Interviewer: The target is a ROK family protein from Spirosomataceae: MEKPIYNIESSSDRLLYEFESNSDHKMIKKAVVYLPIKQDPNLYELIFGDLQDDGTIDVQTVSNNQDIVLILNTVIKTLYHFFELYPSKTVIFTGSSASRNRLYRAVISKLINEKFDIFGITFDDEIELFVPNKNYFAFQICLKQ

The starting design is a 63-residue minibinder: MRYTKKKILKILFEQAIDLLYEMAEIQKKMEKEGASEELRKEYKRARNIAYITLDIIYRLKNR

A model of the two together, with the target as the first chain:
């Protein structure tokens, strides 16, 4: 059985994804952006958050409709979709808060033993294979060679 | 394995500068062609990403 996800609208270059988290009380529009890094064409930053009416993304709030697993599955689907078009590129996740880091750890943990090489970038300027439940400065992911 | 904390901070700083240049280019385009809804959204998105990038750099430099 395929994991449940929200319906995703993607841009033609597969760098912008939008979906809606729905409940009886509210709809929360979400965006996933794969931001190209001009100084390193092999590198993209994943930015995930609430999509505002003016097109801006709120990355400070962690909001959901008691549907965190469904949201995480959807974000993971965008990651597979991105790598389908950009199989040689590297994606980094950097967070501004403990809540964001915890969210990214949850995403990464679902990808263990999949097609990906996953690394944690430590606060003391080291990089290592991702260890579940460990705090990292940032996360690095690419397809296995 | 190529991206450590120091490398990422340098990359993010350079990205923030590049986003400031992008904002300036969008602003010039709005002055020349008129500030369409599409250009206003493009400017706001670039500014939003620049603020996200600078916030990450600030929080990490204060550790």
């Amino acid at each position: 059985m395929e994991k449940p996800i929200y319906n995703i609208e993607s841009s033609s270059d597969r760098l912008l994804y939008e979906f809606e988290s729905n409940s009886d009380h509210k709809m929360i529009k979400k965006a996933v952006v794969y931001l190209p890094i001009k100084q390193d064409p092999n590198l993209y930053e994943l930015i995930f958050g609430d999509l505002q009416d003016d097109g801006t993304i709120d990355v400070q709030t962690v909001s959901n409709n008691q549907d965190i697993v469904l949201i995480l599955n959807t974000v993971i689907k965008t990651l597979y979709h991105f790598f389908e078009l950009y199989p040689s590129k590297t994606v980094i996740f950097t967070g501004s808060s403990a809540s964001r880091n915890r969210l990214y750890r949850a995403v990464i943990s679902k990808l263990i033993n999949e097609k990906f090489d996953i690394f944690g970038i430590t606060f003391d300027d080291e990089i290592e294979l991702f260890v579940p439940n460990k705090n990292y400065f940032a996360f690095q992911i690419c397809l296995k060679q | 394995m190529r991206y450590t904390k120091k490398k990422i901070l340098k990359i993010l700083f350079e990205q923030a500068i590049d986003l400031l240049y992008e904002m300036a280019e969008i602003q010039k385009k709005m002055e020349k062609e008129g500030a369409s809804e599409e250009l206003r959204k493009e400017y706001k998105r670039a500014r939003n990403i620049a603020y996200i990038t600078l916030d990450i750099i600030y929080r990490l430099k204060n550790r």

All structures and binding effects here are computed predictions, with no experimental test behind them.

The first variant is K5H/D18E/I56M. Binder Lys5 contacts target Phe123, Asp125 and Phe137, Asp18 meets target Lys38 and Gln39, and Ile56 grazes target Glu45, Thr94 and Ser96. What's the verdict?

Designer: Neutral. Predicted binding is about unchanged, so the start remains the parent sequence, the best design so far. Met56 settles against target Glu45 and Thr94, but His5 and Glu18 lose the hydrogen bonds to target Asp125 and Gln39. Gains and losses may cancel.

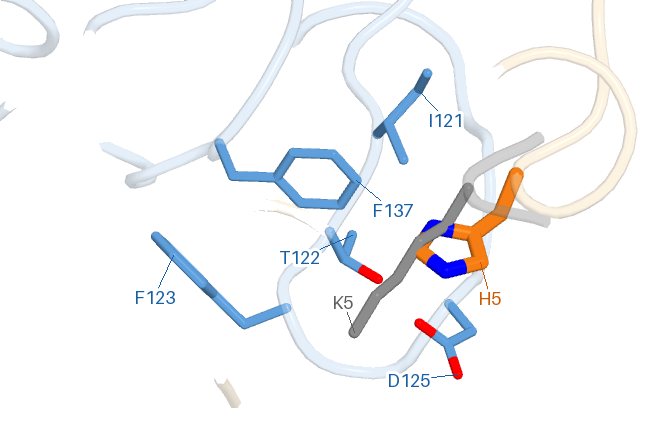
K5H, with the old side chain in gray, the new in orange, and target residues including Phe123, Asp125 and Phe137 in blue. Dashes in these pictures mark polar contacts in a single prediction; the text counts only contacts that most of the models share.

Interviewer: Binder Gln15 lies against target Leu35 and Ile37 and hydrogen-bonds to the target backbone at Pro36 and Lys38. How would a variant carrying Q15Y fare?

Designer: Likely worse than the parent sequence. No reliable bound arrangement emerges, but a bulky ring probably cannot reproduce the amide's hydrogen bonds.

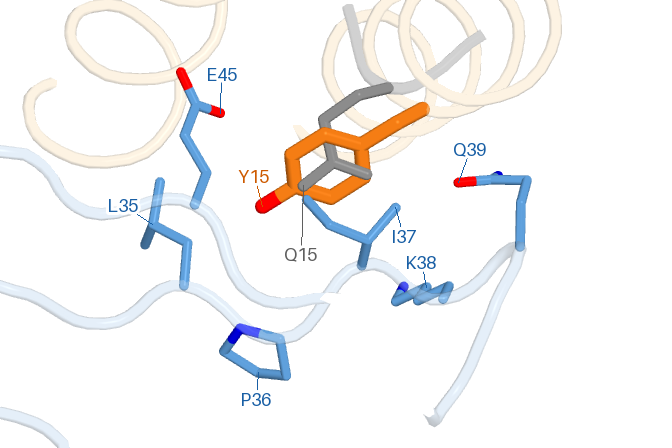
Q15Y beside target Pro36, Ile37 and Lys38.

Interviewer: Binder Tyr3 hydrogen-bonds to target Asp40 and touches its Leu43 and Thr90, Lys5 holds target Asp125, and Ile49 meets target Leu35. Is binding worse or better with Y3F/K5A/I49T?

Designer: Worse, by prediction, and the binder's placement is too uncertain to read new contacts. Each swap removes a polar group or some hydrophobic surface, so any could contribute.

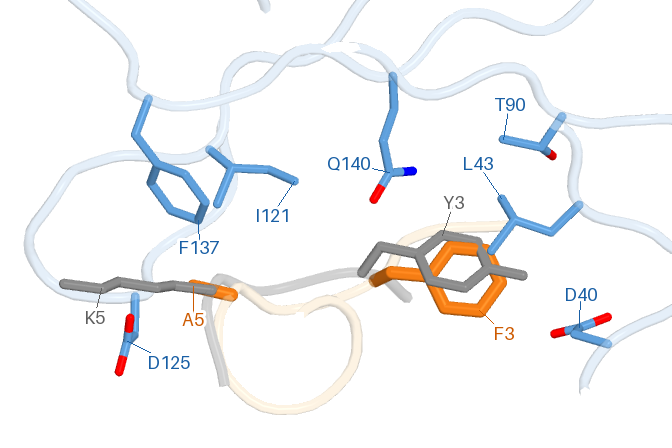
Y3F/K5A with target Asp40, Leu43, Asp125 and Phe137.

Interviewer: Y3L/I11W/Q15I replaces the hydrogen-bonding Tyr3 and Gln15, plus binder Ile11, which rests on target Leu43. Does it hurt or help?

Designer: It is predicted to hurt, and the modelled complex is unreliable. Losing both polar side chains is a plausible cause, as is crowding by tryptophan.

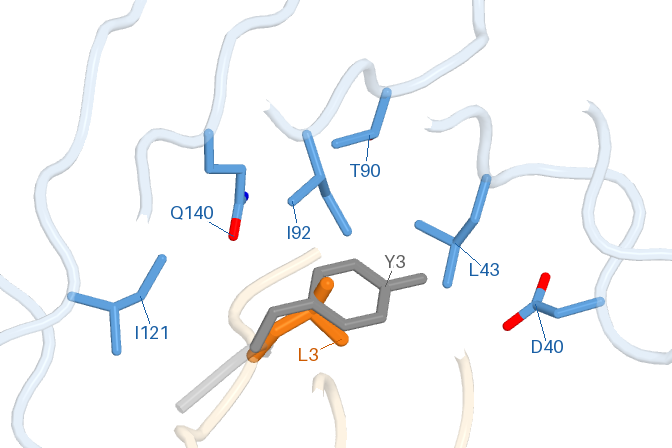
Y3L near target Asp40, Leu43 and Thr90.

Interviewer: Binder Arg2 and Glu31 have no lasting target contact, while Ile49, on the second helix, touches target Leu35. If R2L/E31A/I49F were the only difference, would binding remain the same?

Designer: No, it is expected to increase, and this variant becomes the parent sequence. Phe49 spreads across Val33, Leu35 and Ile47 on the target's strands, and Leu2 reaches target Phe119 and Ile127. Ala31 stays out of contact, while binder Thr4 lets go of target Asp125. Covering more hydrophobic surface probably explains the gain, though the swaps' shares can't be separated.

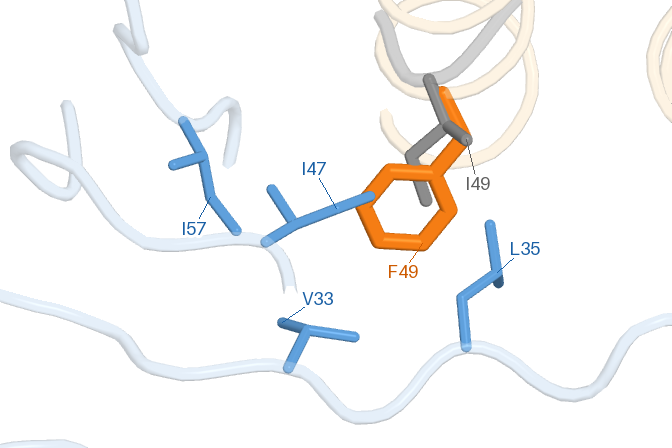
I49F with target Val33, Leu35, Ile47 and Ile57.

Interviewer: Tyr3, in the binder's opening loop, still hydrogen-bonds to target Asp40 and now touches target Gln140 too. What's the verdict on Y3F alone?

Designer: Unfavourable, with weaker predicted binding. Phe3 keeps target Leu43 and a backbone hydrogen bond to target Gln140, but loses target Asp40 and Thr90. Only the hydroxyl differs, which suggests that its hydrogen bond also seats the ring.

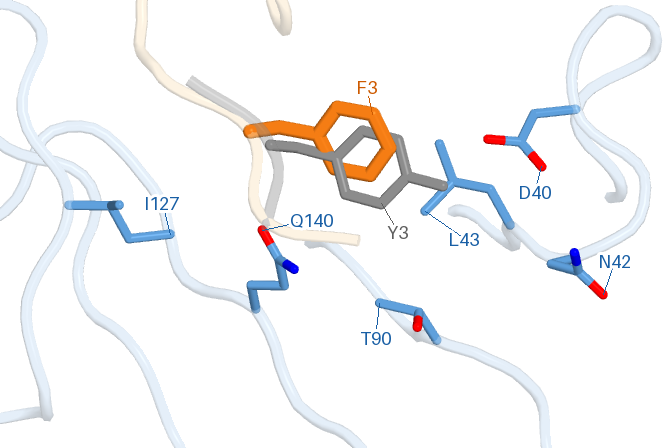
Y3F among target Asp40, Leu43, Thr90 and Gln140.

Interviewer: Binder Gln15 still bonds to the target backbone at Pro36 and Lys38. Were the binder to carry Q15R, how would it fare?

Designer: Likely far worse than the parent sequence, with no trustworthy placement on the target. Arginine can donate hydrogen bonds, but is probably too long here, and its charge may sit poorly near target Lys38.

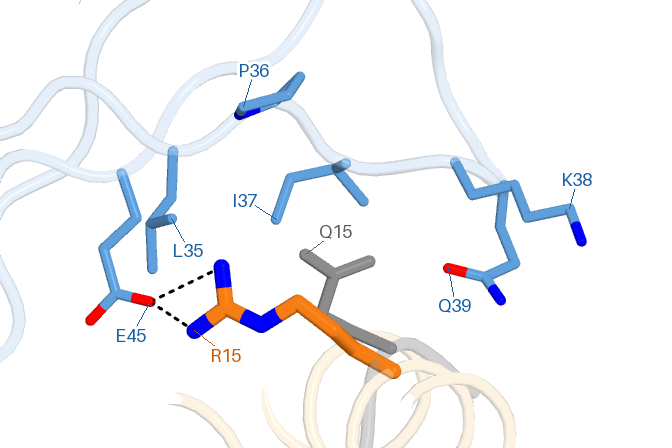
Q15R beside target Pro36, Ile37 and Lys38.

Interviewer: Binder Leu2 touches target Phe119 and Ile127, Arg45 bonds to the backbone of target Gly55, and Leu60 leans on target Phe137. Is binding worse or better with L2F/R45Q/L60I?

Designer: Worse, as modelled. Gln45 and Ile60 keep their predecessors' partners, while Phe2 retains only target Phe119. The ring may fit less well than leucine, but the other swaps could matter too.

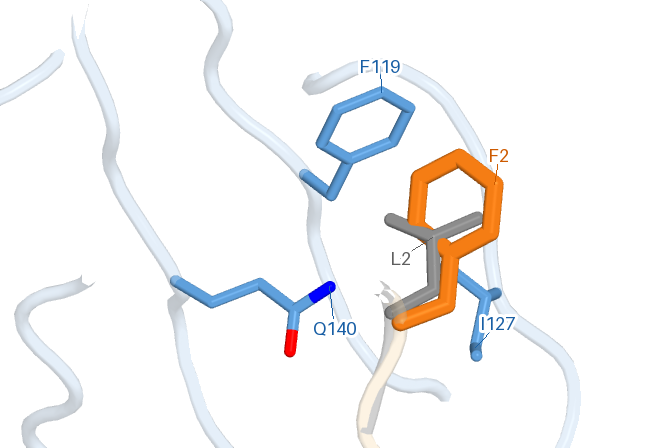
L2F with target Phe119, Ile127 and Gln140.

Interviewer: On the binder's first helix, Ile8 touches target Ile92 and Ile121, Leu12 just brushes target Glu45, and Asp18 meets target Lys38 and Gln39. Say whether I8L/L12Y/D18N hurts or helps.

Designer: It helps predicted binding and becomes the parent sequence. Tyr12 lies against target Glu45, and binder Met1 gains a backbone hydrogen bond to target Gln140. Leu8 keeps only target Ile92, and Asn18 only target Lys38. Tyrosine's longer reach may fill a gap, though this variant doesn't isolate it.

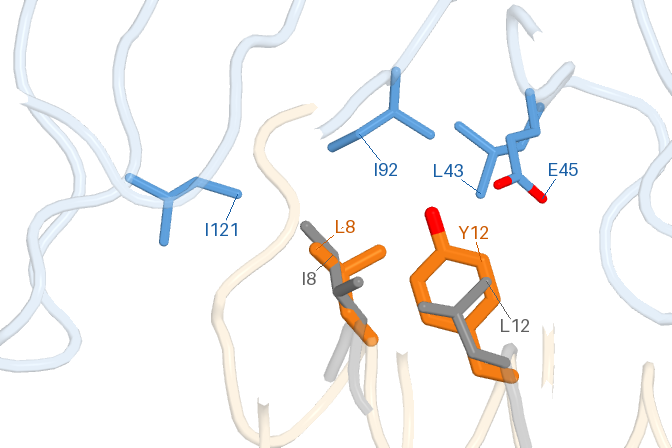
I8L/L12Y with target Leu43, Glu45, Ile92 and Ile121.

Interviewer: Binder Lys6 skims target Asp125, Glu14 rests on target Gln39, and Gln15 holds the target backbone. With K6V/E14A/Q15D as the only difference, would binding stay the same?

Designer: No, it is predicted to fall sharply. Val6 and Ala14 preserve the old contacts. Asp15 still touches target Ile37 but loses both backbone hydrogen bonds. That is the likely cause, since aspartate is shorter and lacks the amide's donor group.

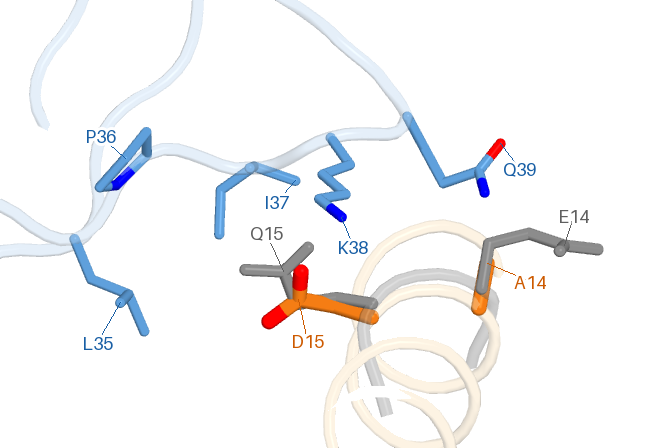
Q15D/E14A near target Pro36, Ile37, Lys38 and Gln39.

Interviewer: Binder Gln27, on the first helix, makes no consistent contact with the target. What's the verdict on Q27E?

Designer: Neutral. Computed binding is essentially unchanged, and the parent sequence stays. Glu27 is also off the interface, so its charge presumably matters little.

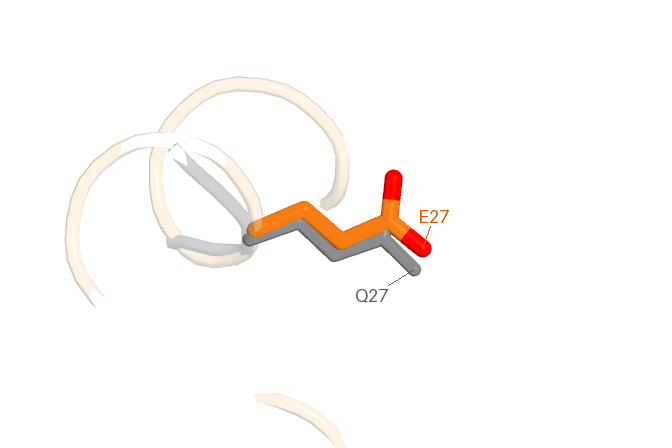
Q27E, with no target residue close enough to draw.

Interviewer: Binder Phe49 covers target Val33, Leu35 and Ile47. How would the binder fare with F49M?

Designer: Likely worse than the parent sequence. Met49 reaches only target Leu35, as isoleucine does in the starting design. This lone swap suggests that the patch needs the breadth of a ring as well as hydrophobicity.

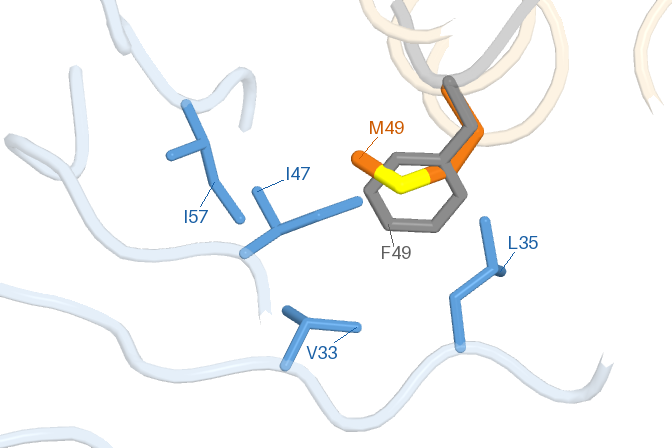
F49M with target Val33, Leu35 and Ile47.

Interviewer: Binder Thr4 now touches target Ile127, while Gln15 and Arg45 both bond to the target backbone. Is binding worse or better with T4S/Q15R/R45H?

Designer: Much worse, the prediction says, and there is no dependable structure to inspect. Q15R causes a large predicted loss by itself, making it the main suspect and leaving the other swaps hard to judge.

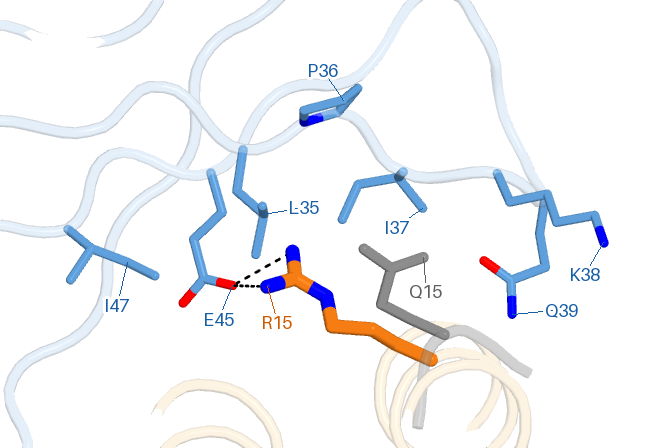
Q15R among target Leu35, Pro36, Lys38 and Glu45.

Interviewer: Binder Lys5 lies against target Asp125 and bonds to it through the backbone. Does K5Q hurt or help?

Designer: Neither, by prediction, so Lys5 stays. Gln5 keeps that bond and shifts its packing to target Phe123 and Phe137. Binder Tyr12 gains a hydrogen bond to target Thr94, while Thr4 loses target Ile127. A backbone bond needs no particular side chain, which may explain the tolerance, although the earlier variant with His5 loses it.

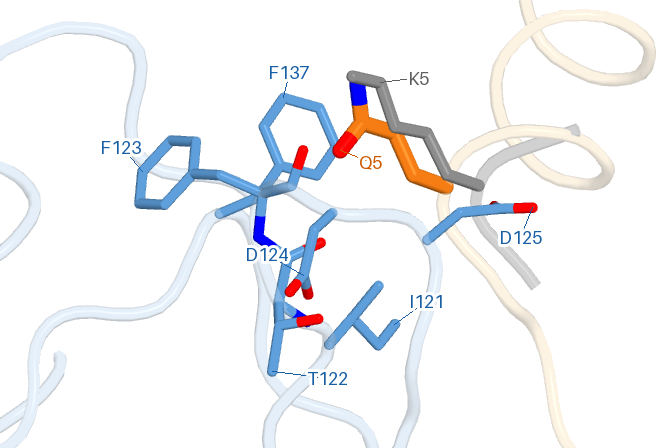
K5Q near target Phe123, Asp125 and Phe137.

Interviewer: Binder Leu2 spans target Phe119 and Ile127, Tyr12 meets target Glu45, and Arg63 touches target Phe123. If L2Q/Y12R/R63W were the only difference, would binding hold steady?

Designer: No, it is expected to decrease. Arg12 forms a salt bridge with target Glu45 and a hydrogen bond to target Thr94, and Trp63 adds target Ala98. However, Gln2 loses target Phe119, and binder Thr4 and Lys5 lose packing. Lost hydrophobic contact and the cost of stripping water from charged groups may outweigh the additions.

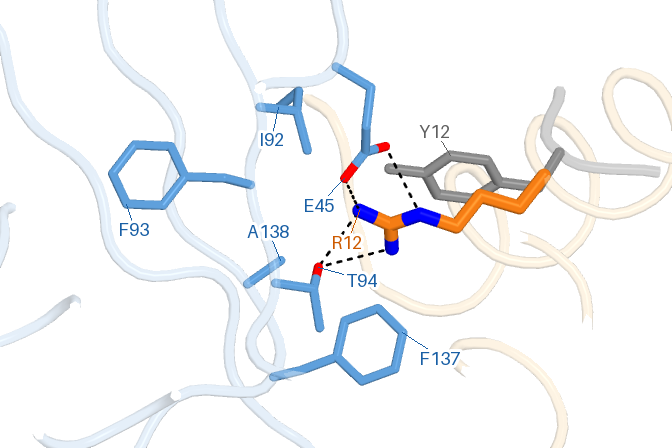
Y12R with target Glu45, Thr94 and Phe137.

Interviewer: Binder Ile56, on the second helix, now rests on target Thr94. What's the verdict on I56M alone?

Designer: Favourable: predicted binding improves, and the swap is kept. Met56 touches both Thr94 and Phe137 of the target. Binder Tyr12 gains a hydrogen bond to target Glu45 and Lys5 reaches target Ile121, though Met1 loses its bond to target Gln140. The longer, flexible side chain probably fills this space better. In the first variant, the accompanying swaps or the different parent sequence may mask that benefit.

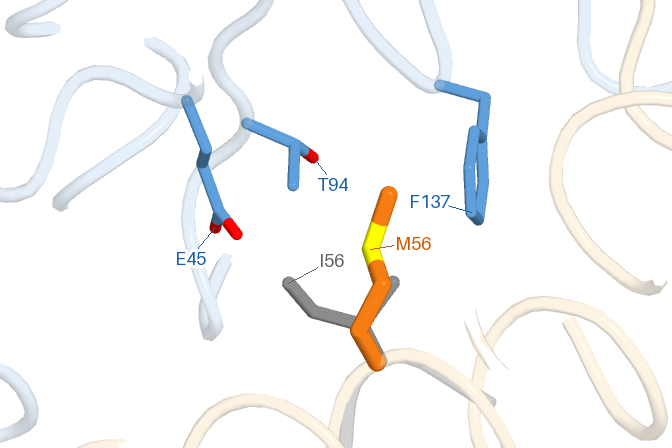
I56M with target Glu45, Thr94 and Phe137.

Interviewer: Which design is best overall?

Designer: The one carrying R2L/I8L/L12Y/D18N/E31A/I49F/I56M, which has a confidently modelled interface and is predicted to bind far better than the start: MLYTKKKLLKIYFEQAINLLYEMAEIQKKMAKEGASEELRKEYKRARNFAYITLDMIYRLKNR

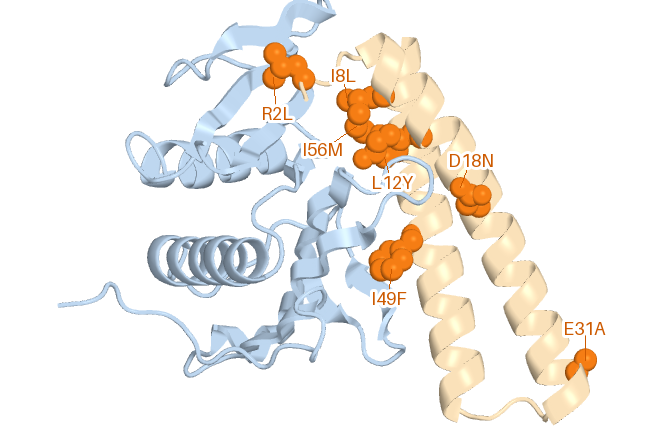
The final complex, with the target pale blue, the binder pale orange and side chains that differ from the start as orange spheres.

Interviewer: What does this target want from a binder?

Designer: The predictions favor precise hydrogen bonds around the target's loop from Ile37 to Asn42. Binder position 15 wants glutamine, whose amide holds the target backbone at Pro36 and Lys38, and every variant replacing it fares worse. Position 3 wants tyrosine, with its hydroxyl reaching target Asp40.

They also favor well-fitted hydrophobic side chains: phenylalanine at 49 over target Val33, Leu35 and Ile47, and methionine at 56 against target Thr94 and Phe137. Single swaps support both. Leucine at 2, on target Phe119 and Ile127, and tyrosine at 12, on target Glu45, look useful too, though that evidence comes from combined swaps. Binder position 5 tolerates glutamine, and 27 glutamate.

The predictions argue against a charged or bulky residue at 15, removing the hydroxyl at 3, or giving up the ring at 49. They also caution against counting on a new salt bridge to pay for hydrophobic contact lost elsewhere.